The binder covers one face of a small target protein, where neighbouring strands and the loops between them form a surface rich in arginine. Between the positive charges lie a threonine, two glycines, a leucine and glutamines, so the surface offers partners for acids, for hydrogen-bonding groups and for nonpolar side chains. The target is a C-type lysozyme inhibitor domain-containing protein from Chromobacterium, and the binder is an antibody Fv, a heavy-chain and a light-chain variable domain. The binding changes described here come from a computational model that scores predicted interfaces; neither structures nor outcomes are measured, and whether any design binds is unknown.

Target sequence: MKAWKPALLGAALLGTAMAAVAEPVGEVMHTIKYRCNGSKMVVVEYPKPEQDSSAAIRLNWNNHHYRLTPAKVAQGERYVSQQLIWSLRDEQARLTTRGGRVLAQDCREMQLPASGS

Starting binder: VH: DVQLQESGPSLVKPSQTLSLTCSVTGDSITNDDWSWIRKFPGNRLEYMGYVLSRTNADYNPSLKSRISITRDTSKNQYYLDLNSVTTEDTATYYCANDADRYWGQGTLVTVSA VL: DIVLTQSPATLSVTPGNSVSLSCRASQSVSNYLHWYQQKSHESPRLLIKFASESLSGIPSRFSGSGSGTDFTLSINSVETEDFGMYFCQQLYTELETFGGGTKLEIK

Modelled complex:
Amino acid sequence: MKAWKPALLGAALLGTAMAAVAEPVGEVMHTIKYRCNGSKMVVVEYPKPEQDSSAAIRLNWNNHHYRLTPAKVAQGERYVSQQLIWSLRDEQARLTTRGGRVLAQDCREMQLPASGS
Amino acid sequence: DVQLQESGPSLVKPSQTLSLTCSVTGDSITNDDWSWIRKFPGNRLEYMGYVLSRTNADYNPSLKSRISITRDTSKNQYYLDLNSVTTEDTATYYCANDADRYWGQGTLVTVSA
Amino acid sequence: DIVLTQSPATLSVTPGNSVSLSCRASQSVSNYLHWYQQKSHESPRLLIKFASESLSGIPSRFSGSGSGTDFTLSINSVETEDFGMYFCQQLYTELETFGGGTKLEIK
């Protein structure tokens, strides 16, 4: 049992030094497409769950790519950059500017096609 | 310390274009959202639109046919152009950032023949 | 458009007393509501964000509450520097709108 493996639980403490290594399998990202109110789309690439939960995500919005890093939050997940904040809670996500202006809200994961072809 | 300062004409004739500049010091305009808001006589506030550092501007639909918000990152300035003004566009114009947390001092623009 | 109705339009108060200002939305805006103060000859100042979140540099006598359609700004023990206009703003939709304001004046 590894006592300091990166936590997968929602509450992470700010100010904890990064554990000297999570062992990320960094080459494979999971892409999730979100449909939001007003037919808006956000596409996010997440690291695999086995990887360091402090790893950055890649977010695509309006044909621009953004790198966001995890931020500490009491509930859910939050990722931040100098321009954008991506927040997930209770099966919903939203995209705001750094100051909180809403760009896309009520973002829900789009269903993937059934396996097979 | 972020500071915003509006500049431009205080008097514009009907049918002309109102052009304002917001000069920003203390932060780069590449780091935030930058908006224009106006306050009419009688204290009604109207959101006009905003620009992000890396995306196109987004506008209040009621103004979309005649408004343009642009930026020049090398000068750390962003701009309002409002075409075809009428006396109903007389207002105090504010620039603001950080989802309207920080505001400039405002500039009164009167539209009068 | 989401209409924000502020009441009362004018509120007269003696310094030291507490007041509550109302903002009602024409449809739910969840907690996406900000409160601003604007004193004479000054630009607006953000007091409360997201209905109830306090901000550094804002006196603790200002607090916000509510969600959905009904919101309240409370000022405990009003001070003479608090007189002026108060506006609510919704950011729930991409077309942000403001309330008509409440004027807080000395009684």

Residues are numbered sequentially along each chain, not by an antibody scheme. In the starting model, heavy-chain Asp33 and Asp100 and light-chain Glu96 form salt bridges with the target's Arg101, and light-chain Glu94 forms one with its Lys40. Heavy-chain Tyr50 and Leu52 lie against the target's Leu103, while light-chain Tyr32 meets its Arg94 and light-chain Tyr92 its Gln105. Each design below is made from the best design so far and compared with it.

## Design 1: heavy-chain Thr30 and Asp33

The mutations are serine in place of heavy-chain Thr30 and valine in place of heavy-chain Asp33. The Thr30 backbone hydrogen-bonds to the target's Gln83. Asp33 hydrogen-bonds to and packs against Thr97 and forms a salt bridge with Arg101.

Under this pair of mutations, the predicted affinity of the binder moves clearly upward, and both are carried forward. Ser30 keeps only slight contact with Gln83, but the neighbouring Asp32 backbone now bonds to it. Val33 still packs against Thr97, and Leu52 gains Tyr66. Possibly valine keeps the useful packing without the cost of burying a charge.

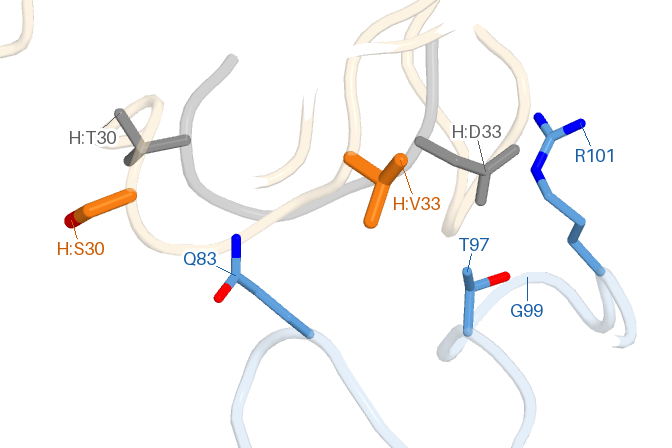
Valine in place of heavy-chain Asp33 and serine in place of Thr30, near the target's Gln83, Thr97, Gly99 and Arg101; the old side chains are gray, the new ones orange and the target's residues blue. Dashes in these pictures mark polar contacts in a single prediction; the text follows the consensus of the predictions, so the two can differ.

## Design 2: heavy-chain Asp32, light-chain Tyr32 and Glu94

Serine replaces heavy-chain Asp32, leucine light-chain Tyr32 and valine light-chain Glu94. The Asp32 backbone bonds to the target's Gln83. Tyr32 hydrogen-bonds to Arg94 and packs against Arg94, Gly100 and Val102. Glu94 pairs with Lys40, packs against Leu103 and makes backbone hydrogen bonds to Arg101 and Val102.

Our model suggests that this triple mutation severely hinders recognition of the target, and the best design so far stands. The new pose is too uncertain for its contacts to be read. Leucine cannot replace tyrosine's hydrogen bond to Arg94, which may contribute, but the three changes are not separated.

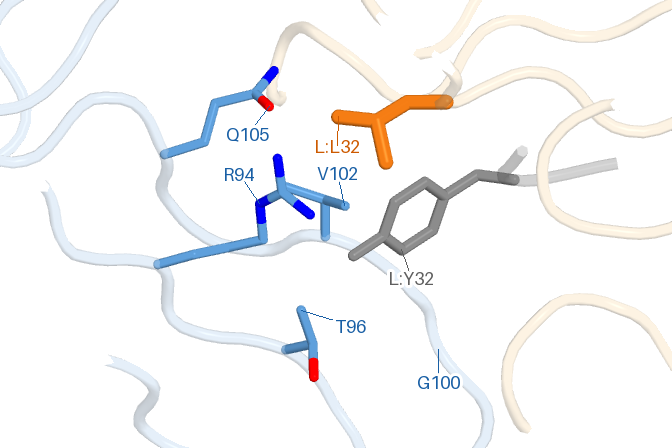
Leucine in place of light-chain Tyr32, near the target's Arg94, Thr96, Gly100, Val102 and Gln105.

## Design 3: heavy-chain Asn31 and light-chain Phe50

Histidine takes the place of both heavy-chain Asn31, which packs against the target's Gln82, and light-chain Phe50, which packs against Gly100.

Computed double histidine mutation versus the best design so far: the outcome is negative for binding, and neither change is kept. His31 keeps the packing on Gln82 and adds a hydrogen bond, but His50 has little contact with Gly100, and heavy-chain Ser35 loses its hydrogen bond to Arg101. The loss of phenylalanine's nonpolar surface may outweigh the gain at Gln82.

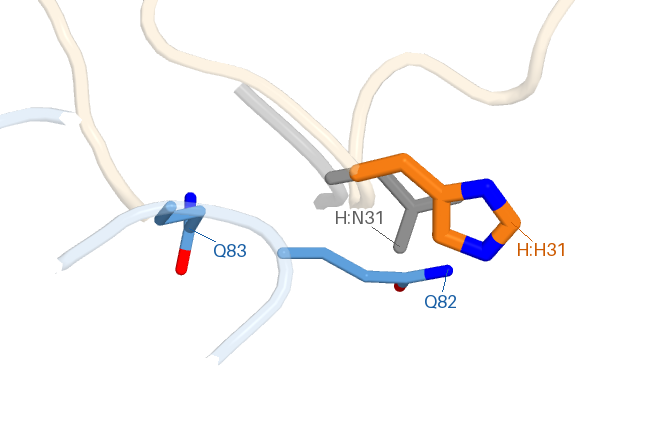
Histidine in place of heavy-chain Asn31, near the target's Gln82 and Gln83.

## Design 4: heavy-chain Asp32 and Thr55

This design carries alanine in place of heavy-chain Asp32, whose backbone bonds to the target's Gln83, and arginine in place of heavy-chain Thr55, which hydrogen-bonds to His64.

The Ala32 and Arg55 variant is built from the best design so far. Toward the target, it is predicted to be much the weaker binder, and it is set aside. Ala32 has only slight contact with Gln82 and Gln83, and Arg55 finds no lasting partner. Light-chain Tyr92 moves from Gln105 to Arg94. One plausible factor is the extra positive charge that Arg55 brings to an arginine-rich surface.

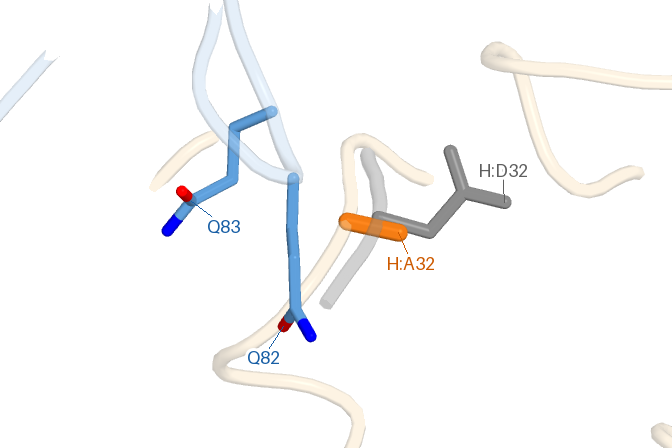
Alanine in place of heavy-chain Asp32, near the target's Gln82 and Gln83.

## Design 5: heavy-chain Asn31, Tyr50 and Leu52

Three heavy-chain mutations come together: glutamate in place of Asn31, leucine in place of Tyr50 and histidine in place of Leu52. Asn31 packs against the target's Gln82 and Tyr50 against Arg101. Leu52 packs against Tyr66 and Gln83, and its backbone bonds to Gln83.

Affinity for the target after these mutations: strongly reduced, by prediction, so the best design so far is unchanged. The model does not place the new side chains reliably. Histidine is more polar than the leucine it replaces beside Tyr66, a possible cause that this combination cannot isolate.

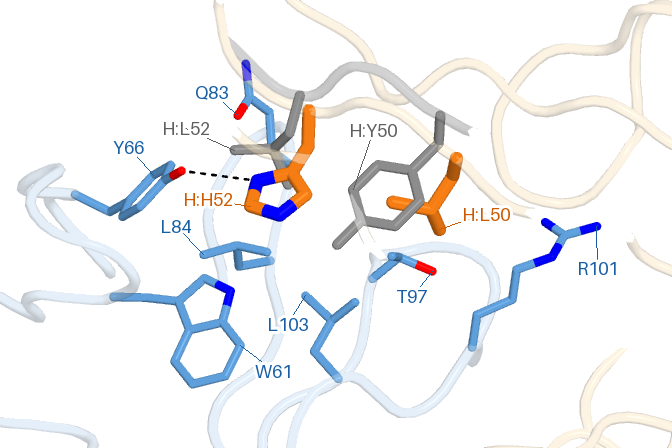
Histidine in place of heavy-chain Leu52 and leucine in place of Tyr50, near the target's Trp61, Tyr66, Gln83, Leu84, Thr97, Arg101 and Leu103.

## Design 6: light-chain Tyr92 and Thr93

Glutamine stands in place of light-chain Tyr92 and phenylalanine in place of light-chain Thr93. Tyr92 packs against the target's Gln105 and hydrogen-bonds to it through both side chain and backbone. Thr93 has only slight contact with Arg101 and Val102.

Under this pair of mutations, the predicted affinity hardly moves, and the earlier residues stay. Gln92 keeps both kinds of hydrogen bond to Gln105 and adds one to Arg94, while Phe93 only grazes Gln105. Heavy-chain Asp98 loses a salt bridge with Arg101. Glutamine's polar side chain may preserve enough hydrogen bonding to offset the losses.

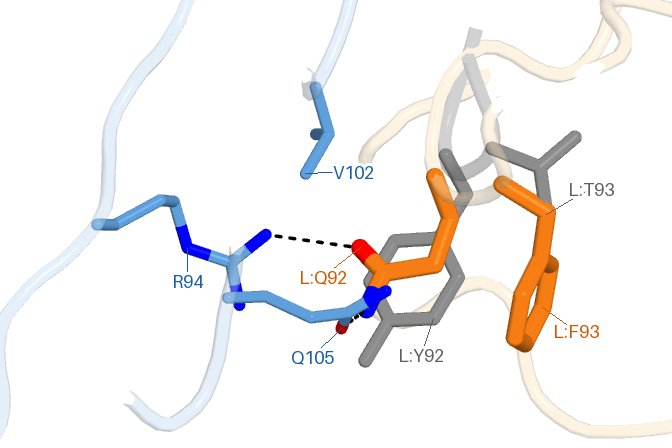
Glutamine in place of light-chain Tyr92 and phenylalanine in place of Thr93, near the target's Arg94, Val102 and Gln105.

## Design 7: heavy-chain Asn31, light-chain Phe50 and Glu53

Tyrosine replaces heavy-chain Asn31, asparagine light-chain Phe50 and aspartate light-chain Glu53. Asn31 packs against the target's Gln82 and Phe50 against Gly100; Glu53 has no lasting contact.

Our model suggests that this combination severely hinders recognition of the target, and none of it is kept. The predicted pose is again too unsure to show what the new residues do. Asparagine lacks the nonpolar ring that phenylalanine offers at Gly100, which may matter here, though Tyr31 could be equally responsible.

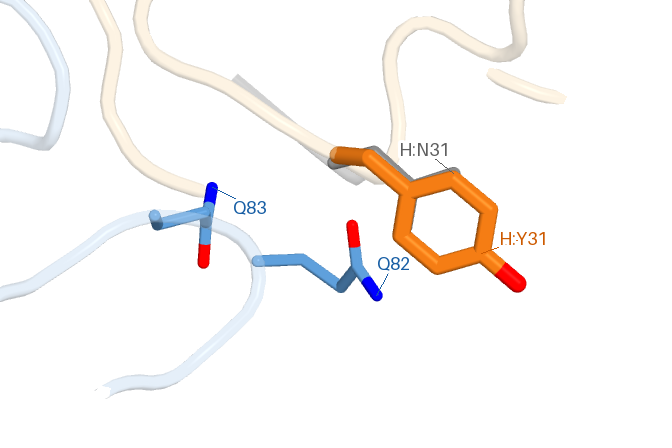
Tyrosine in place of heavy-chain Asn31, near the target's Gln82 and Gln83.

## Design 8: heavy-chain Asn31, Val33 and Ala99

Serine takes the place of heavy-chain Asn31, aspartate of Val33 and glycine of Ala99. Asn31 packs against the target's Gln82 and Val33 against Thr97, while Ala99 lies lightly on Arg98 and Gly99.

Computed triple mutation versus the best design so far: the outcome is negative for binding, and valine stays at position 33. Ser31 still packs against Gln82. Asp33 still meets Thr97 and regains its salt bridge with Arg101, but the Asp32 backbone loses Gln83. As in the first design, the charge pairing may not repay the cost of burying aspartate.

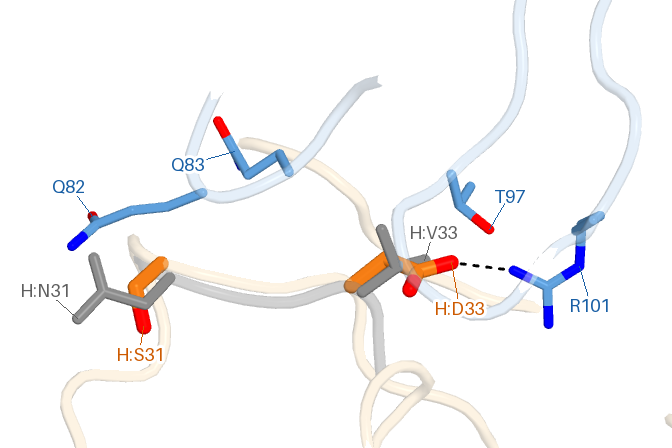
Serine in place of heavy-chain Asn31 and aspartate in place of Val33, near the target's Gln82, Gln83, Thr97 and Arg101.

## Design 9: heavy-chain Asn31 and Val33

Leucine is introduced in place of both heavy-chain Asn31, which packs against the target's Gln82, and heavy-chain Val33, which packs against Thr97.

The double-leucine variant is built from the best design so far. Toward the target, it is predicted to be much the weaker binder, and it is not carried forward. Leu31 touches Gln82 and Gln83 only slightly. Leu33 keeps Thr97, but Leu52 loses Tyr66 and Ser35 loses Arg101. Leucine is larger than valine and may disturb its surroundings at position 33.

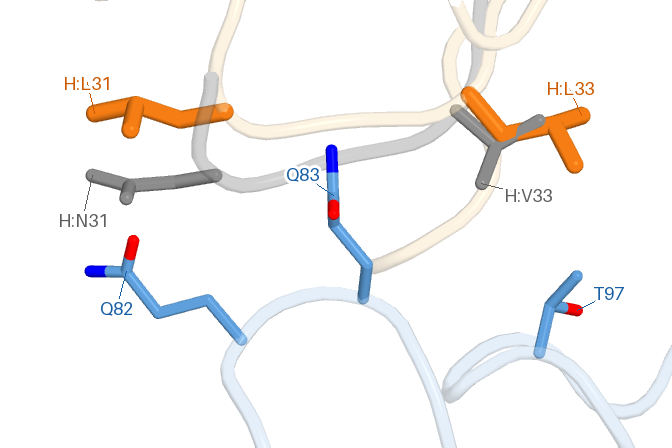
Leucine in place of heavy-chain Val33 and Asn31, near the target's Gln82, Gln83 and Thr97.

## Design 10: light-chain Glu53 and Glu94

Glutamine replaces light-chain Glu53, which has no lasting contact, and serine replaces light-chain Glu94. Glu94 forms a salt bridge with the target's Lys40, packs against Leu103 and makes backbone hydrogen bonds to Arg101 and Val102.

Affinity for the target after these mutations: improved, by prediction, and both become part of the best design so far. Ser94 gives up Lys40 but keeps every other contact of Glu94. Heavy-chain Leu52 gains Leu84, and heavy-chain Ser53 exchanges a hydrogen bond to His64 for one to Tyr66. The salt bridge with Lys40 seems dispensable, though the contacts do not fully explain the gain.

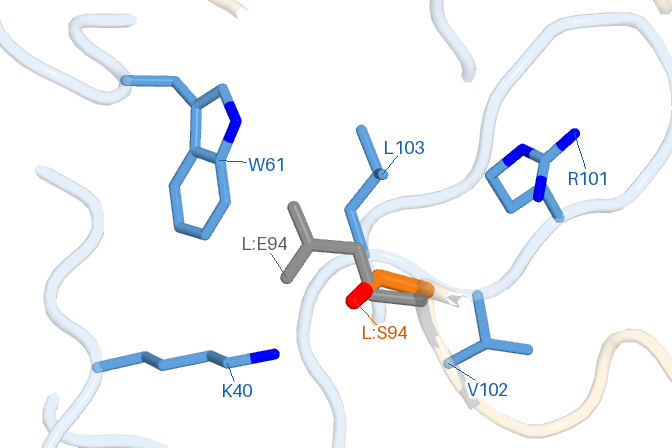
Serine in place of light-chain Glu94, near the target's Lys40, Trp61, Arg101, Val102 and Leu103.

## Design 11: heavy-chain Asp32, Leu52 and Arg101

Phenylalanine replaces heavy-chain Asp32, valine Leu52 and lysine Arg101. The backbones of Asp32 and Leu52 bond to the target's Gln83, and the Leu52 side chain packs against Tyr66, Gln83 and Leu84. The binder's Arg101 sits close to the target's Arg101, like charge facing like.

Under this triple mutation, the predicted affinity moves far downward, and the previous residues remain. Both backbone bonds survive. Val52 reaches Trp61 and Tyr66 but loses its packing on Gln83 and Leu84, and Lys101 has no lasting contact. Valine's shorter side chain may fill this area less well.

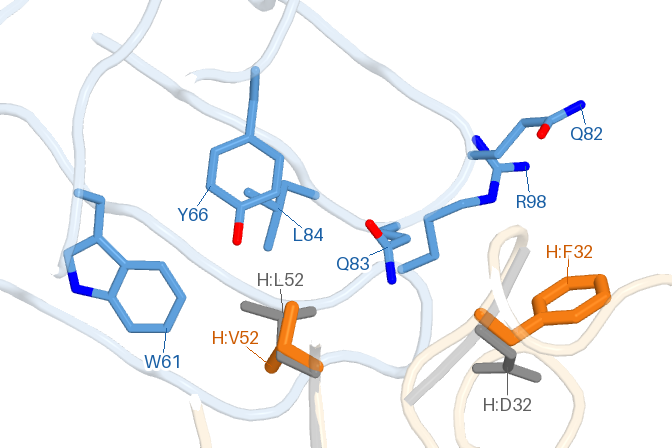
Valine in place of heavy-chain Leu52 and phenylalanine in place of Asp32, near the target's Trp61, Tyr66, Gln82, Gln83, Leu84 and Arg98.

## Design 12: heavy-chain Ser30 and Asp32, light-chain Tyr32

Proline replaces heavy-chain Ser30, threonine heavy-chain Asp32 and arginine light-chain Tyr32. The Ser30 and Asp32 backbones both bond to the target's Gln83. Tyr32 hydrogen-bonds to Arg94 and packs against Arg94, Gly100 and Val102.

Our model suggests that these mutations severely hinder recognition of the target, and all three are dropped. Pro30 has no lasting contact and Thr32 only a slight one with Gln83. Arg32 bonds to the backbone of Gly100 but lies close to Arg94, where repulsion between like charges is a likely part of the loss.

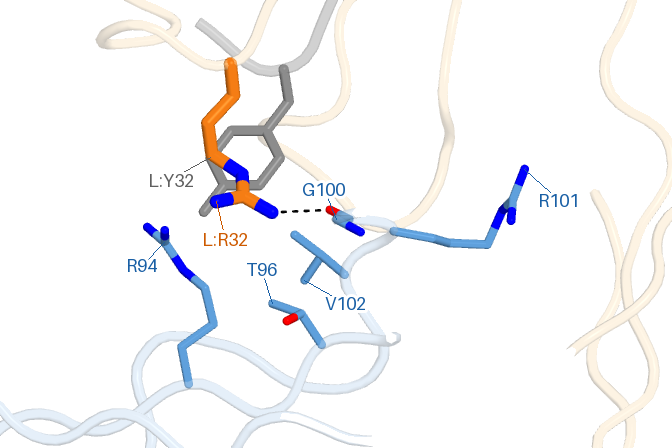
Arginine in place of light-chain Tyr32, near the target's Arg94, Thr96, Gly100, Arg101 and Val102.

## Design 13: heavy-chain Arg54 and Thr55, light-chain Glu96

Proline stands in place of heavy-chain Arg54, glycine in place of heavy-chain Thr55 and serine in place of light-chain Glu96. Arg54 has no lasting contact, Thr55 hydrogen-bonds to the target's His64, and Glu96 packs against Arg101 and forms a salt bridge with it.

Computed triple mutation versus the best design so far: the outcome is positive for binding, and all three changes are carried forward. Pro54 packs against His64 and Tyr66, Gly55 touches His64 slightly, and Ser96 hydrogen-bonds to Arg101. The Ser53 backbone gains Tyr66 and Gln83, while those of Asp32 and Leu52 lose Gln83. Proline's nonpolar surface beside Tyr66 may help, but the three effects are not separated.

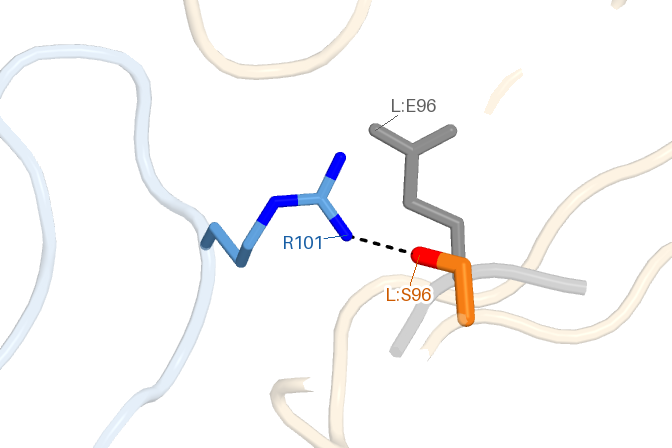
Serine in place of light-chain Glu96, near the target's Arg101.

## Design 14: heavy-chain Asn31 and light-chain Ser96

Arginine takes the place of heavy-chain Asn31, which packs against the target's Gln82, and valine that of light-chain Ser96, which hydrogen-bonds to Arg101.

The Arg31 and Val96 variant is built from the best design so far. Toward the target, it is predicted to be much the weaker binder, and it is rejected. Arg31 still packs against Gln82, but Val96 only grazes Arg101, and heavy-chain Asn56 loses its contacts with Trp61 and Asn62. Valine's side chain cannot hydrogen-bond to Arg101, which may be part of the cause.

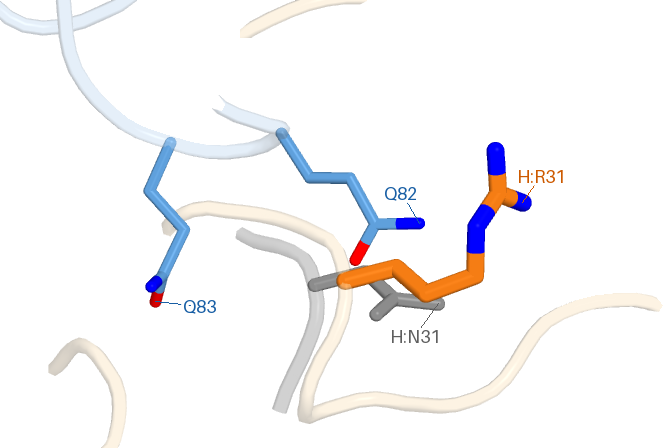
Arginine in place of heavy-chain Asn31, near the target's Gln82 and Gln83.

## Design 15: heavy-chain Asp100 and light-chain Ser96

Tryptophan replaces heavy-chain Asp100, which forms a salt bridge with the target's Arg101, and glutamine replaces light-chain Ser96, which hydrogen-bonds to the same arginine.

Affinity for the target after these mutations: strongly reduced, by prediction, and neither is retained. Trp100 and Gln96 both pack against Arg101, but the salt bridge and the Ser96 hydrogen bond are gone. Asn56 loses Asn62, and light-chain Tyr32 loses its packing on Arg94. Both new side chains are larger than the old ones and may crowd the area around Arg101.

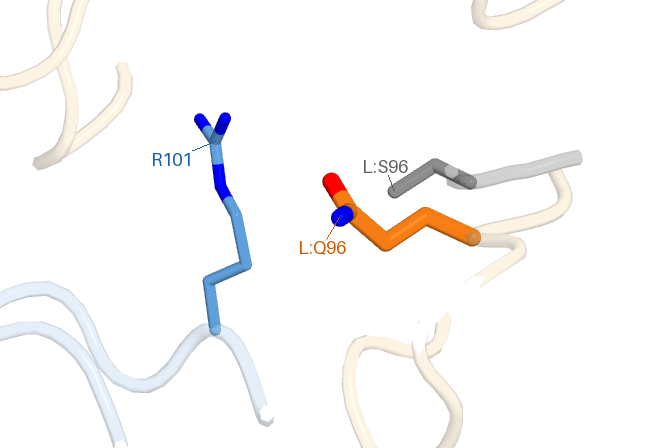
Glutamine in place of light-chain Ser96, near the target's Arg101.

## Design 16: heavy-chain Asp100 and light-chain Val29

Glycine stands in place of heavy-chain Asp100, which forms a salt bridge with the target's Arg101, and isoleucine in place of light-chain Val29, which has no lasting contact.

Under this pair of mutations, the predicted affinity stays about level, and the best design so far keeps Asp100 and Val29. Neither new residue has a lasting contact. Heavy-chain Val33 gains Gln83 and light-chain Leu91 gains Gly100, while Asn56 loses Asn62. Such gains may offset the lost salt bridge, which by itself does not appear decisive.

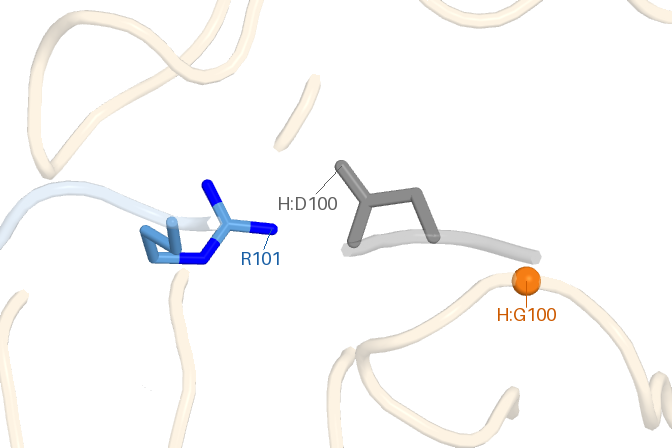
Glycine in place of heavy-chain Asp100, near the target's Arg101.

## Design 17: heavy-chain Leu52 and light-chain Tyr92

Phenylalanine replaces heavy-chain Leu52, which packs against the target's Tyr66, Gln83 and Leu84. Valine replaces light-chain Tyr92, which packs against Gln105 and hydrogen-bonds to it through side chain and backbone.

Our model suggests that this pair hinders recognition of the target, and the best design so far stands. Phe52 packs against Trp61, Tyr66, Leu84 and Leu103, but Val92 has only slight contact with Val102 and Gln105. Valine cannot supply the side-chain hydrogen bond to Gln105 that tyrosine makes and that glutamine kept in the sixth design, a plausible reason for the loss.

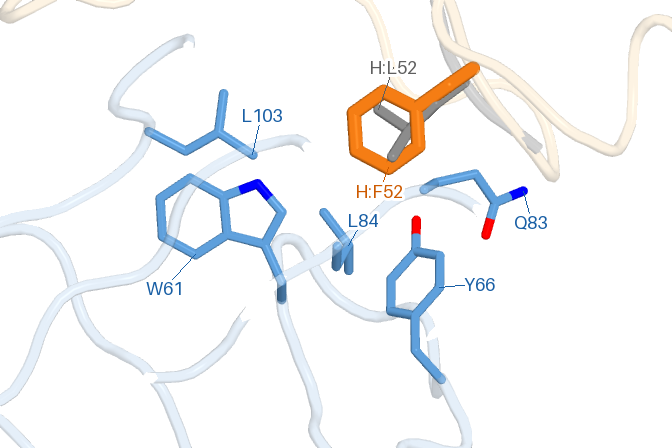
Phenylalanine in place of heavy-chain Leu52, near the target's Trp61, Tyr66, Gln83, Leu84 and Leu103.

## The best design and what the target wants

The best design overall is the thirteenth. It carries heavy-chain Ser30, Val33, Pro54 and Gly55 with light-chain Gln53, Ser94 and Ser96, and it is predicted to bind far better than the starting binder, through an interface modelled with moderate confidence.

Final binder: VH: DVQLQESGPSLVKPSQTLSLTCSVTGDSISNDVWSWIRKFPGNRLEYMGYVLSPGNADYNPSLKSRISITRDTSKNQYYLDLNSVTTEDTATYYCANDADRYWGQGTLVTVSA VL: DIVLTQSPATLSVTPGNSVSLSCRASQSVSNYLHWYQQKSHESPRLLIKFASQSLSGIPSRFSGSGSGTDFTLSINSVETEDFGMYFCQQLYTSLSTFGGGTKLEIK

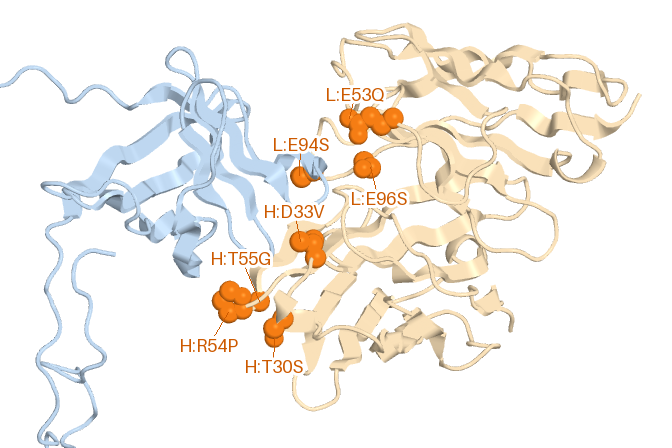
The whole final complex, with the target in pale blue, the binder in pale orange and the side chains that differ from the start as orange spheres.

The predictions favor a binder that meets this surface with compact, well-matched side chains rather than with as many charges as possible. At heavy-chain position 33, a small nonpolar valine against the target's Thr97 fares better than aspartate or leucine, although each comparison includes other mutations. Leucine at heavy-chain position 52 suits the patch around Tyr66 and Leu84; histidine, valine and phenylalanine all occur in weaker designs. Proline at position 54 adds nonpolar contact with His64 and Tyr66, within a group of changes that is favorable as a whole.

On the light chain, the predictions favor an aromatic side chain that can also hydrogen-bond at position 32, beside Arg94, and phenylalanine at position 50, against Gly100. Position 92 seems to need a hydrogen-bonding partner for Gln105, a role that tyrosine or glutamine can fill. Serine serves at positions 94 and 96, where valine appears only in much weaker designs.

Acids facing Arg101 are not all needed: the design improves as Asp33 and Glu96 are replaced, and the loss of Asp100 to glycine is nearly neutral, whereas bulky tryptophan there accompanies a large loss. Heavy-chain Asn31 and Asp32 are best left alone, since every design that changes either is predicted to be weaker, though never with that change in isolation. Added arginines are also best avoided on this positively charged surface: those at heavy-chain positions 31 and 55 and light-chain position 32 all appear in much weaker designs, again alongside other mutations.